Scientist: The site on this Bacillota protein phosphatase 2C mixes hydrophobic side chains with arginines and glutamates. How does a small helical binder cover the oily parts while accommodating the charges?

The target is: MIDTIGMTDIGNGRPSNQDAYLLRQKEKNGKLYLLAVVCDGMGGLKKGEIASHYIVEVLKQWFDETLFDGLETMGIDMIEQNLIDLIRRINQNLLLMSRRMEETKSMGSTLTLLFVEEHEFFVLNVGDSRTYWFDRDRKFVTTDHTLAELELRAGHLTKEQAKKDPRRHILIQCVGVTKDIRIDCYKGRLNPGMEFLLCTDGFYGLLEEEEIYQVEASKEQIKEWVQKCFQKVKRRGELDNLSCVIVKVPNKK

The starting binder, 85 residues long, is: MSKREQRRNARRAERKLKELEKLFKEADVSDDVREKLDDYLGMAEVLVVMLSKIPGLFDNTNELVEEFEEVYKEFMDLLKKYGFR

Folding the sequences together gives this model.
Amino acid sequence: MIDTIGMTDIGNGRPSNQDAYLLRQKEKNGKLYLLAVVCDGMGGLKKGEIASHYIVEVLKQWFDETLFDGLETMGIDMIEQNLIDLIRRINQNLLLMSRRMEETKSMGSTLTLLFVEEHEFFVLNVGDSRTYWFDRDRKFVTTDHTLAELELRAGHLTKEQAKKDPRRHILIQCVGVTKDIRIDCYKGRLNPGMEFLLCTDGFYGLLEEEEIYQVEASKEQIKEWVQKCFQKVKRRGELDNLSCVIVKVPNKK
Amino acid sequence: MSKREQRRNARRAERKLKELEKLFKEADVSDDVREKLDDYLGMAEVLVVMLSKIPGLFDNTNELVEEFEEVYKEFMDLLKKYGFR
Repeated sequence: MIDTIGMTDIGNGRPSNQDAYLLRQKEKNGKLYLLAVVCDGMGGLKKGEIASHYIVEVLKQWFDETLFDGLETMGIDMIEQNLIDLIRRINQNLLLMSRRMEETKSMGSTLTLLFVEEHEFFVLNVGDSRTYWFDRDRKFVTTDHTLAELELRAGHLTKEQAKKDPRRHILIQCVGVTKDIRIDCYKGRLNPGMEFLLCTDGFYGLLEEEEIYQVEASKEQIKEWVQKCFQKVKRRGELDNLSCVIVKVPNKK
Repeated sequence: MSKREQRRNARRAERKLKELEKLFKEADVSDDVREKLDDYLGMAEVLVVMLSKIPGLFDNTNELVEEFEEVYKEFMDLLKKYGFR
């Protein structure tokens, strides 16, 4: 089994916690399977909580009931496609329910997701929650689906301008809001000592990059690190909900 | 509405959702009808999450129960009209 930590905190400035996360792992036929998910729900009048929890509940049922009903034998590419199709169905169901309830605003959420089959993984991302993965030598992070990021890639903003641009908070992709969502996909292999961090913007927004890329030796040290990070961002004035999930691959062998 | 009554309503909705899932799998209908059945099934799934998976989110769930029952009925009516052809 792989060491995992999940933590969420309402934070200092919100009346409710609209973040949700999921951690599931199981060994079958000598292979380890792991699913980690973080969602940042958005929308007033409890709509963000509905969206984020619906996503994690459907994904929990998929992992517990669908994955191991034969899909696990078809290979990681087929598992990934099945999950992509499911995320599109989740998106449609939230859109349909929003229309049925005659709401002027949709039930929406970001989605960042890690799936592991033994030594292979993929990451799926919609919105501005992030998955980071790294070891001593290499660092990776998902690309945010924000207007500022779009303008940065178009050459209209420098990196420093984008960090301060108010459009850094404007999502251009969101589950339950965007009709034809763009799901970014990243793939790789697990190496000993590799760490994954899935988090909402309340966690990463007031941390420096070097504070995020940490290599910890034990589950207890990782838990303490997360708690320290939560306190640090709160002291730095973070008012949003705080959530993260960490997956730590053993250092050997 | 008491918390016990809310829990009963949630469990009833969960059972009905499982019934819809089974009927959806077994339905022998056109692709167009299957798509509409899937839409009703999807809305029922969201309503069950509202009723059962987010504790304390709603003070009174009567309107959600009524909406779920309407979605359930619409699914069943569609299946009766076009099912088993």

Colleague: It lays its second helix across the target's Ile50, Tyr54, Leu96 and Met97, with acidic side chains facing the target's Arg89 and Arg100. All structures and binding effects here are computed, not measured.

Scientist: Take the binder changes Met43Leu and Glu74Lys. Is that mutant predicted to bind more strongly or more weakly than the start?

Colleague: Neither, so the start remains the running best. Leu43 rests against the target's Leu96, Met97 and Arg100, as methionine does. Lys74 replaces a salt bridge to that arginine with a nearby positive charge, and the contacts don't explain why this is tolerated.

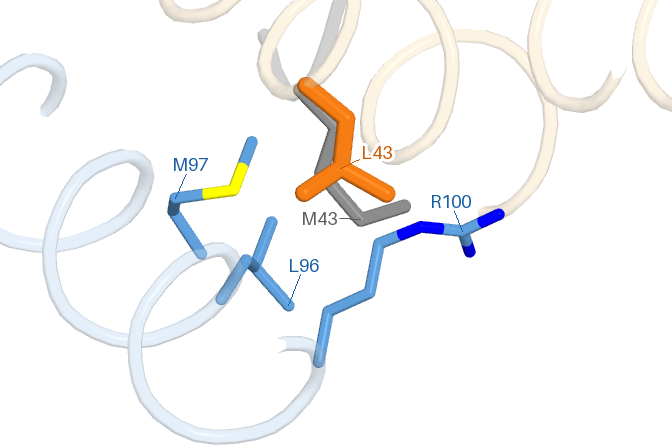
Met43Leu beside the target's Leu96, Met97 and Arg100, with the old side chain gray, the new one orange and target residues blue. Throughout, dashed lines are the polar contacts of just the one model drawn; some don't hold up in repeat predictions, and the text doesn't count them.

Scientist: Do Leu57Met and Glu74Arg improve or spoil predicted binding?

Colleague: They spoil it badly, leaving no reliable pose. In the running best, the binder's Leu57 touches the target's Lys46 and Glu49 and makes a backbone hydrogen bond to that lysine, while Glu74 pairs with the target's Arg100. Both ends of the interface may be disturbed.

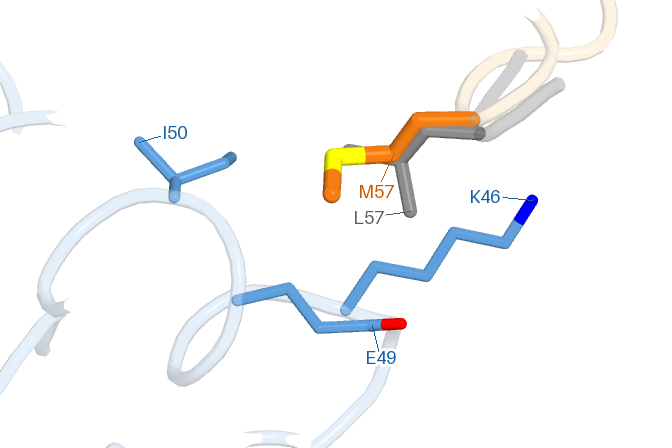
Leu57Met with the target's Lys46, Glu49 and Ile50.

Scientist: Is modelled binding impaired by Glu45Tyr with Glu74Trp?

Colleague: Yes, severely, and the binder's placement becomes uncertain. Its Glu45 normally hydrogen-bonds to the target's Tyr54 and pairs with the target's Arg89. Bulky neutral rings can replace neither that salt bridge nor the one from Glu74, a plausible cause.

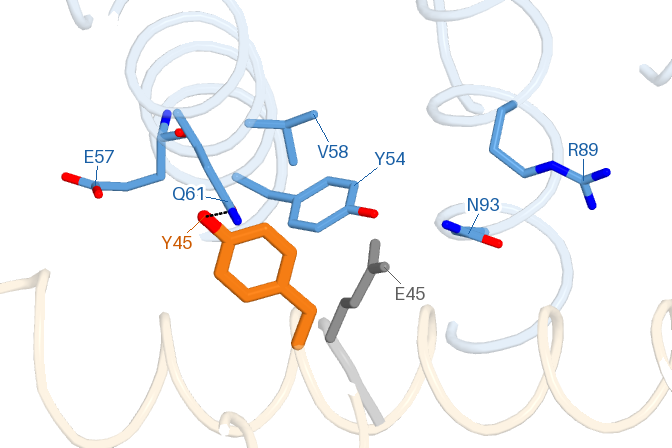
Glu45Tyr near the target's Tyr54, Arg89 and Asn93.

Scientist: Tighter or looser in the prediction after Met43Leu, Leu47Tyr and Ile54Met?

Colleague: Tighter, making this the running best. Leu43 keeps the same partners, and Tyr47 takes over leucine's contact with the target's Met97. The binder's Met54 retains the target's Ile50 and His53 and also reaches the target's Tyr54. Its longer, flexible chain may fill that patch better, though no change can be credited alone.

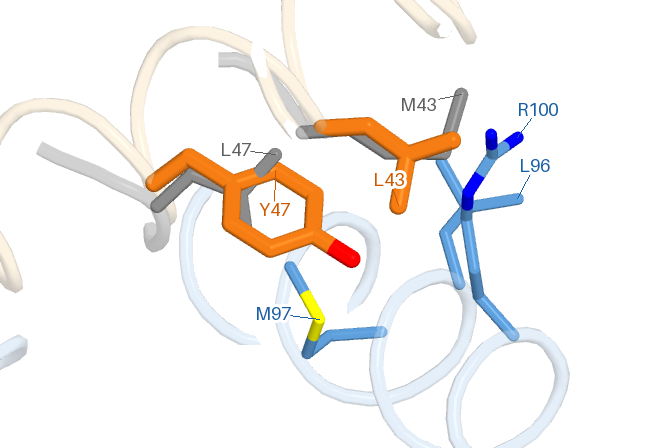
Met43Leu and Leu47Tyr beside the target's Leu96, Met97 and Arg100.

Scientist: Your verdict on Gly42Ser, Glu45Ile and Lys53Asp: help, hindrance or neither?

Colleague: A large predicted hindrance, with no dependable pose. Isoleucine cannot make the hydrogen bonds that Glu45 now forms with the target's Tyr54 and Asn93. The binder's Lys53 lies against the target's Glu57, which would probably repel aspartate. Serine also adds bulk where Gly42 grazes the target's Arg89 and Asn93.

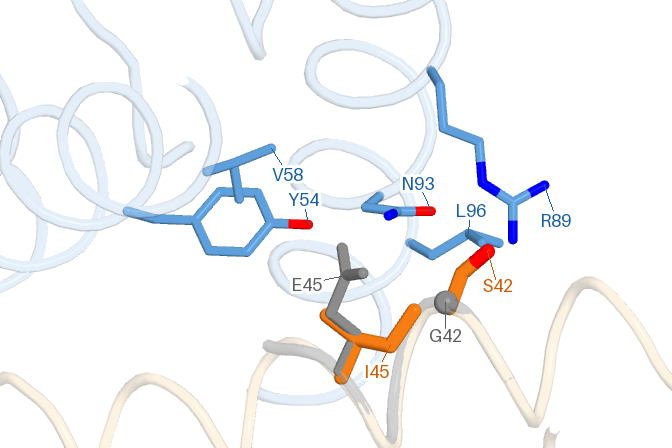
Glu45Ile and Gly42Ser laid onto the earlier design's pose, near the target's Tyr54, Arg89 and Asn93.

Scientist: Would Asp38Leu, Glu45Leu and Tyr47Ile hold the target more firmly than the running best?

Colleague: No, far less firmly by prediction. Leu38 gives up the salt bridge to the target's Arg89, and Leu45 loses both hydrogen bonds, while Ile47 still meets the target's Met97. New polar links, from the binder's Asp39 to that arginine and from its first helix to the target's Gln61, apparently fail to compensate.

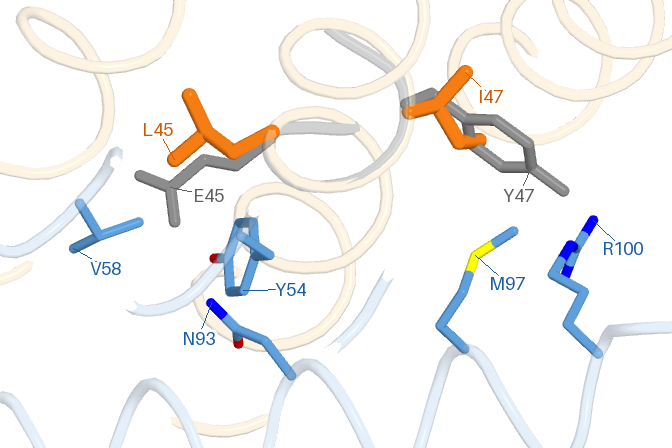
Glu45Leu and Tyr47Ile with the target's Tyr54, Asn93 and Met97.

Scientist: Is the Glu70His mutant a stronger or a weaker binder?

Colleague: Weaker, as modelled. Either side chain, on the binder's third helix, only brushes the target's Arg100. Charges attract without close contact, so losing the acid may still matter.

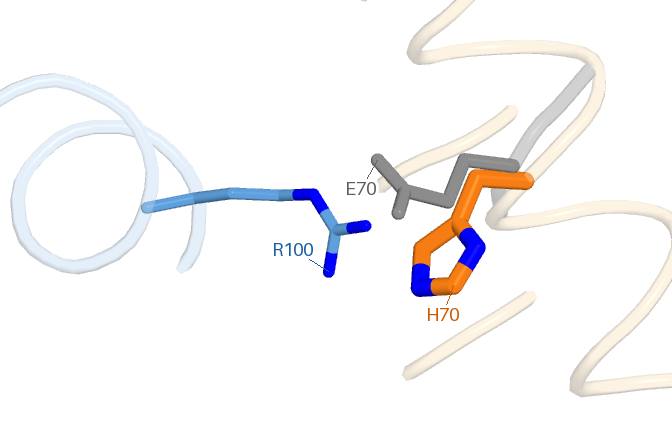
Glu70His near the target's Arg100.

Scientist: Do Leu41Ala, Glu45Val and Glu67Asp tend to improve binding or spoil it?

Colleague: They are predicted to do neither, and aren't kept. Binder positions 41 and 67 remain marginal to the target's Arg89 and Arg100, respectively. Val45 only skims the target's Tyr54 and Asn93, so the glutamate's hydrogen bonds look dispensable here. Their loss alone may not explain the earlier setbacks.

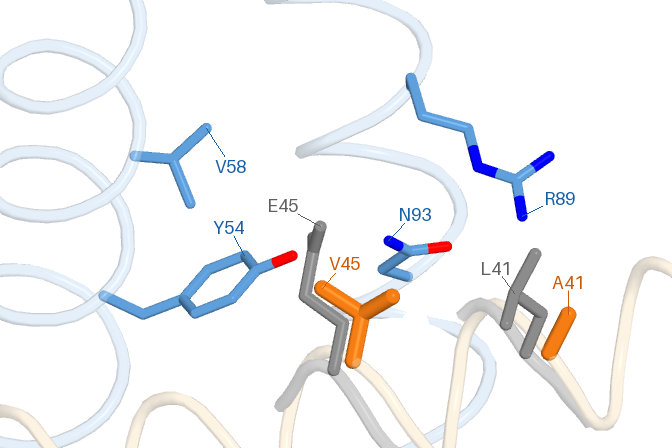
Glu45Val and Leu41Ala near the target's Tyr54, Arg89 and Asn93.

Scientist: Is binding impaired by Gly42Lys, Glu67Pro and Val71Leu?

Colleague: Yes, greatly, in the prediction. Unlike glycine, Lys42 hydrogen-bonds to the target's Gln92 and presses against its Asn93 and Leu96, but the binder's Asp38, Asp39 and Glu45 each lose a polar link. Leu71 has less contact than valine with the target's Arg100. Crowding by lysine, or proline distorting the third helix, could be responsible.

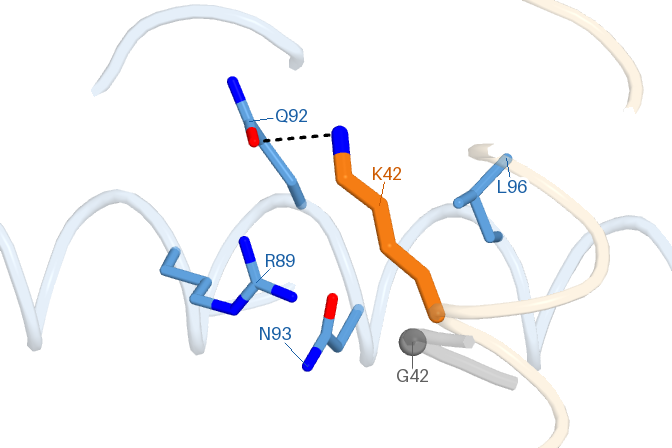
Gly42Lys among the target's Arg89, Gln92, Asn93 and Leu96.

Scientist: Tighter or looser after Glu21Gln and Lys25Arg?

Colleague: Tighter, as computed, and both join the running best. These positions on the binder's first helix make no lasting target contact before or after, so the contacts leave the gain unexplained.

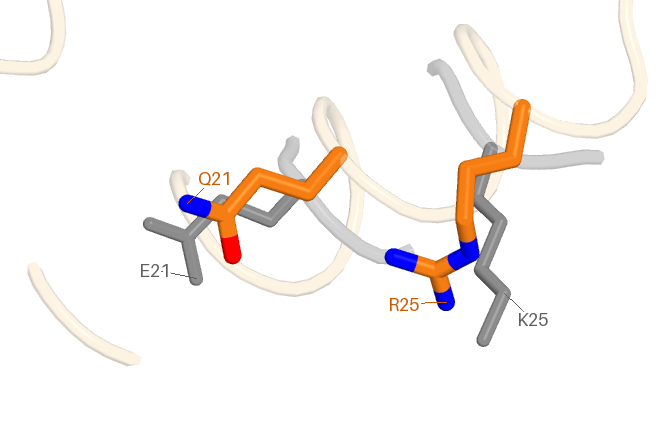
Glu21Gln and Lys25Arg, with no target residue close enough to draw.

Scientist: Are Met54Asp, Glu67Tyr and Glu74Tyr a help or a hindrance?

Colleague: A major predicted hindrance, and no credible pose emerges. Aspartate would put a charge where the binder's Met54 covers the target's Ile50, His53 and Tyr54, and burying charge is generally costly. The new tyrosines also remove two acids near the target's Arg100, so the blame may be shared.

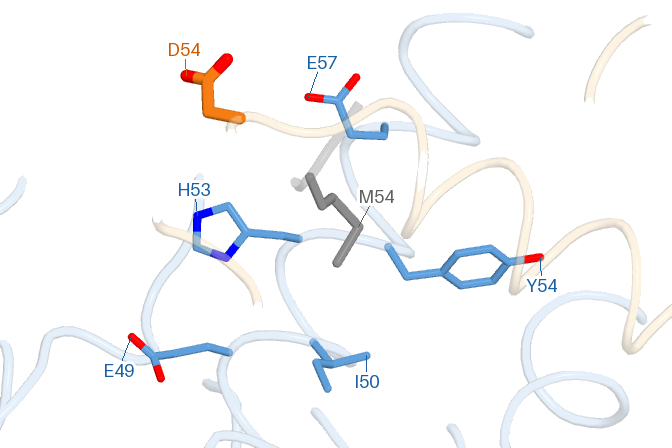
Met54Asp laid onto the earlier design's pose, near the target's Ile50, His53 and Tyr54.

Scientist: Does Lys18Ala leave the target more firmly bound?

Colleague: No, about as firmly in the model, so the lysine stays. Neither residue at this first-helix position engages the target consistently, which fits the lack of effect.

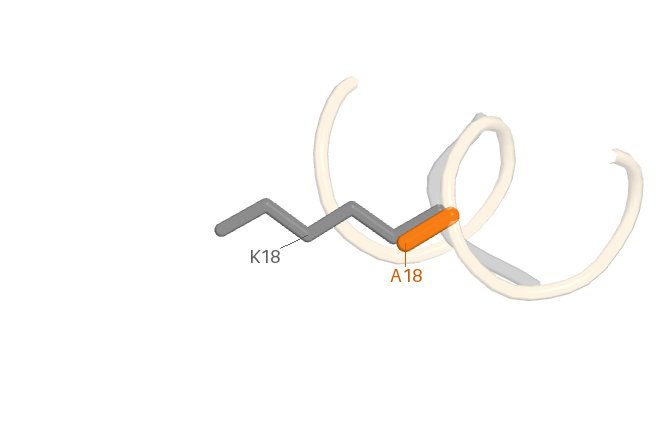
Lys18Ala, with no target residue near enough to show.

Scientist: Does Gly56Trp make a stronger or a weaker binder than the running best?

Colleague: A stronger one, by prediction, and it is carried forward. Glycine, near the end of the binder's second helix, has no stable target contact, whereas tryptophan lies against the target's His53. As the only change, it gets the credit, probably because its broad ring covers additional surface.

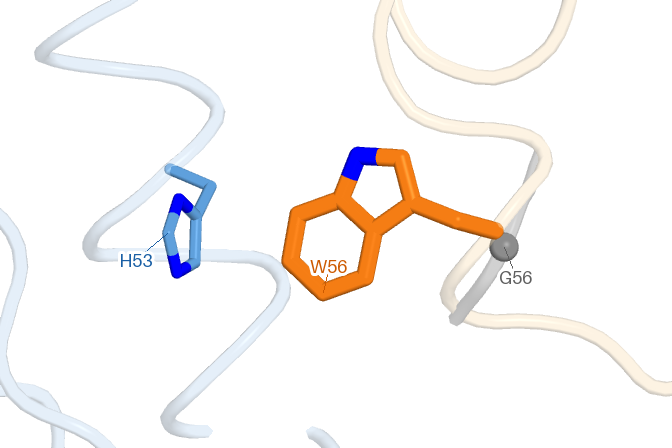
Gly56Trp beside the target's His53.

Scientist: Does Glu74Arg by itself improve or spoil binding?

Colleague: It spoils predicted binding. The salt bridge to the target's Arg100 gives way to two neighboring positive charges. The binder's Tyr47 and Glu67 gain contacts with that arginine, while Val71 loses its own. Repulsion may contribute, but the earlier Lys74 mutant holds level, so the cost seems to depend on the side chain or its surroundings.

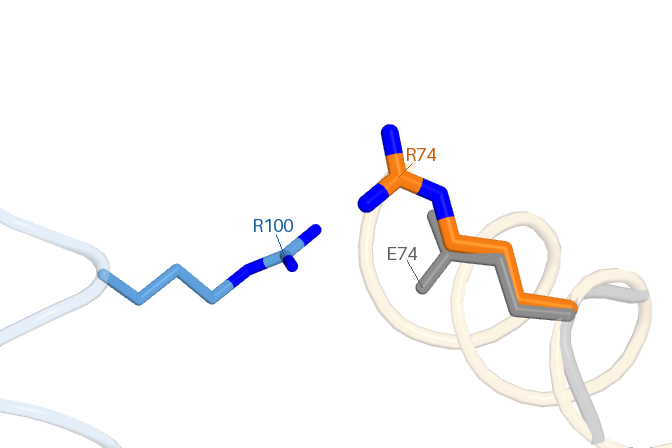
Glu74Arg near the target's Arg100.

Scientist: Is binding impaired by Gly42Met, Met54Tyr and Trp56Asp?

Colleague: Yes, heavily in the prediction, with no trustworthy pose. Aspartate removes the ring that covers the target's His53. Tyrosine may fit the adjoining hydrophobic patch less well than flexible methionine, and Met42 may crowd the target's Arg89 and Asn93. These effects can't be separated.

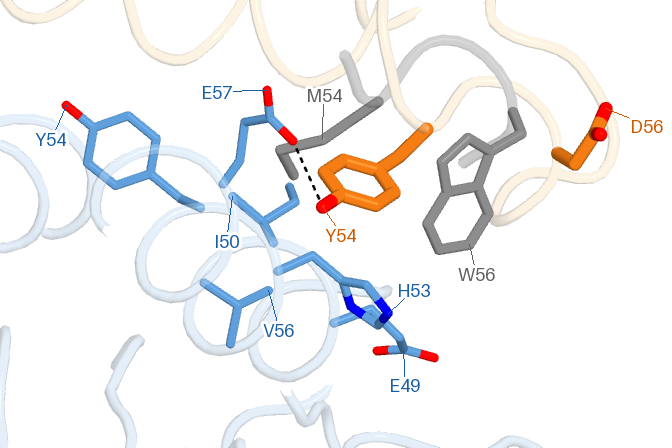
Met54Tyr and Trp56Asp near the target's Ile50, His53 and Tyr54.

Scientist: Tighter or looser after Lys36Glu, Leu43Met and Met54Ile?

Colleague: Looser, as modelled. Binder position 36 stays clear of the target, and position 43 keeps its partners. Ile54 still touches the target's Ile50 and His53 but no longer reaches its Tyr54. That supports the case for methionine without isolating it, especially as neighboring contacts also shift.

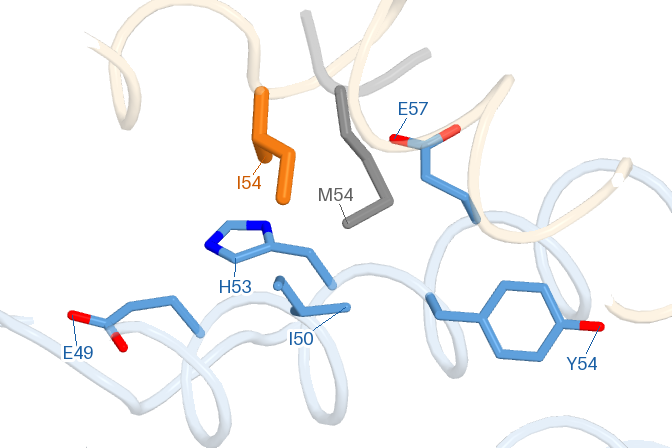
Met54Ile with the target's Ile50, His53 and Tyr54.

Scientist: Which design is best overall?

Colleague: The one carrying Glu21Gln, Lys25Arg, Met43Leu, Leu47Tyr, Ile54Met and Gly56Trp. It is predicted to bind far better than the start, with a confidently modelled interface.

Its sequence is: MSKREQRRNARRAERKLKELQKLFREADVSDDVREKLDDYLGLAEVYVVMLSKMPWLFDNTNELVEEFEEVYKEFMDLLKKYGFR

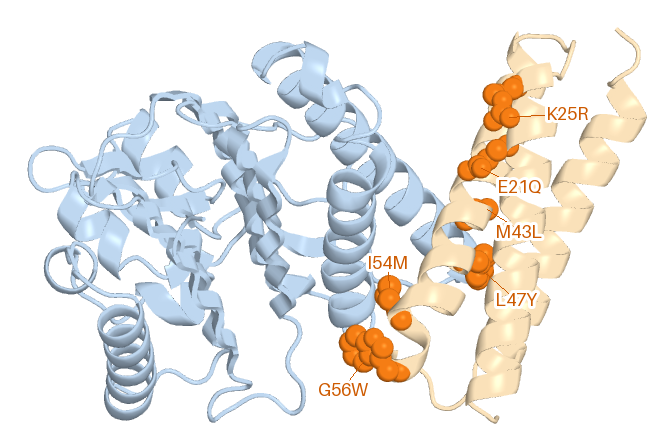
The whole final complex, with the target pale blue, the binder pale orange and side chains that differ from the start as orange spheres.

Scientist: So what does this target want from a binder?

Colleague: The predictions favor a hydrophobic strip along the binder's second helix. Its Leu43, Val46 and Tyr47 cover the region around the target's Met97. Flexible Met54 spans the target's Ile50, His53 and Tyr54, aromatic Trp56 adds contact with that histidine, and Leu57 sits by the target's Ile50.

Around that strip, they favor acids at binder positions 38 and 45 facing the target's Arg89, and at 70 and 74 facing its Arg100, although 45 and 74 allow exceptions. The binder's Lys53 complements the target's Glu57.

They argue against His70, Arg74 and stripping away several salt-bridging acids at once. Enlarging the binder's Gly42 or placing a charge at its position 54 also looks risky, though that evidence comes only from mutants with several changes.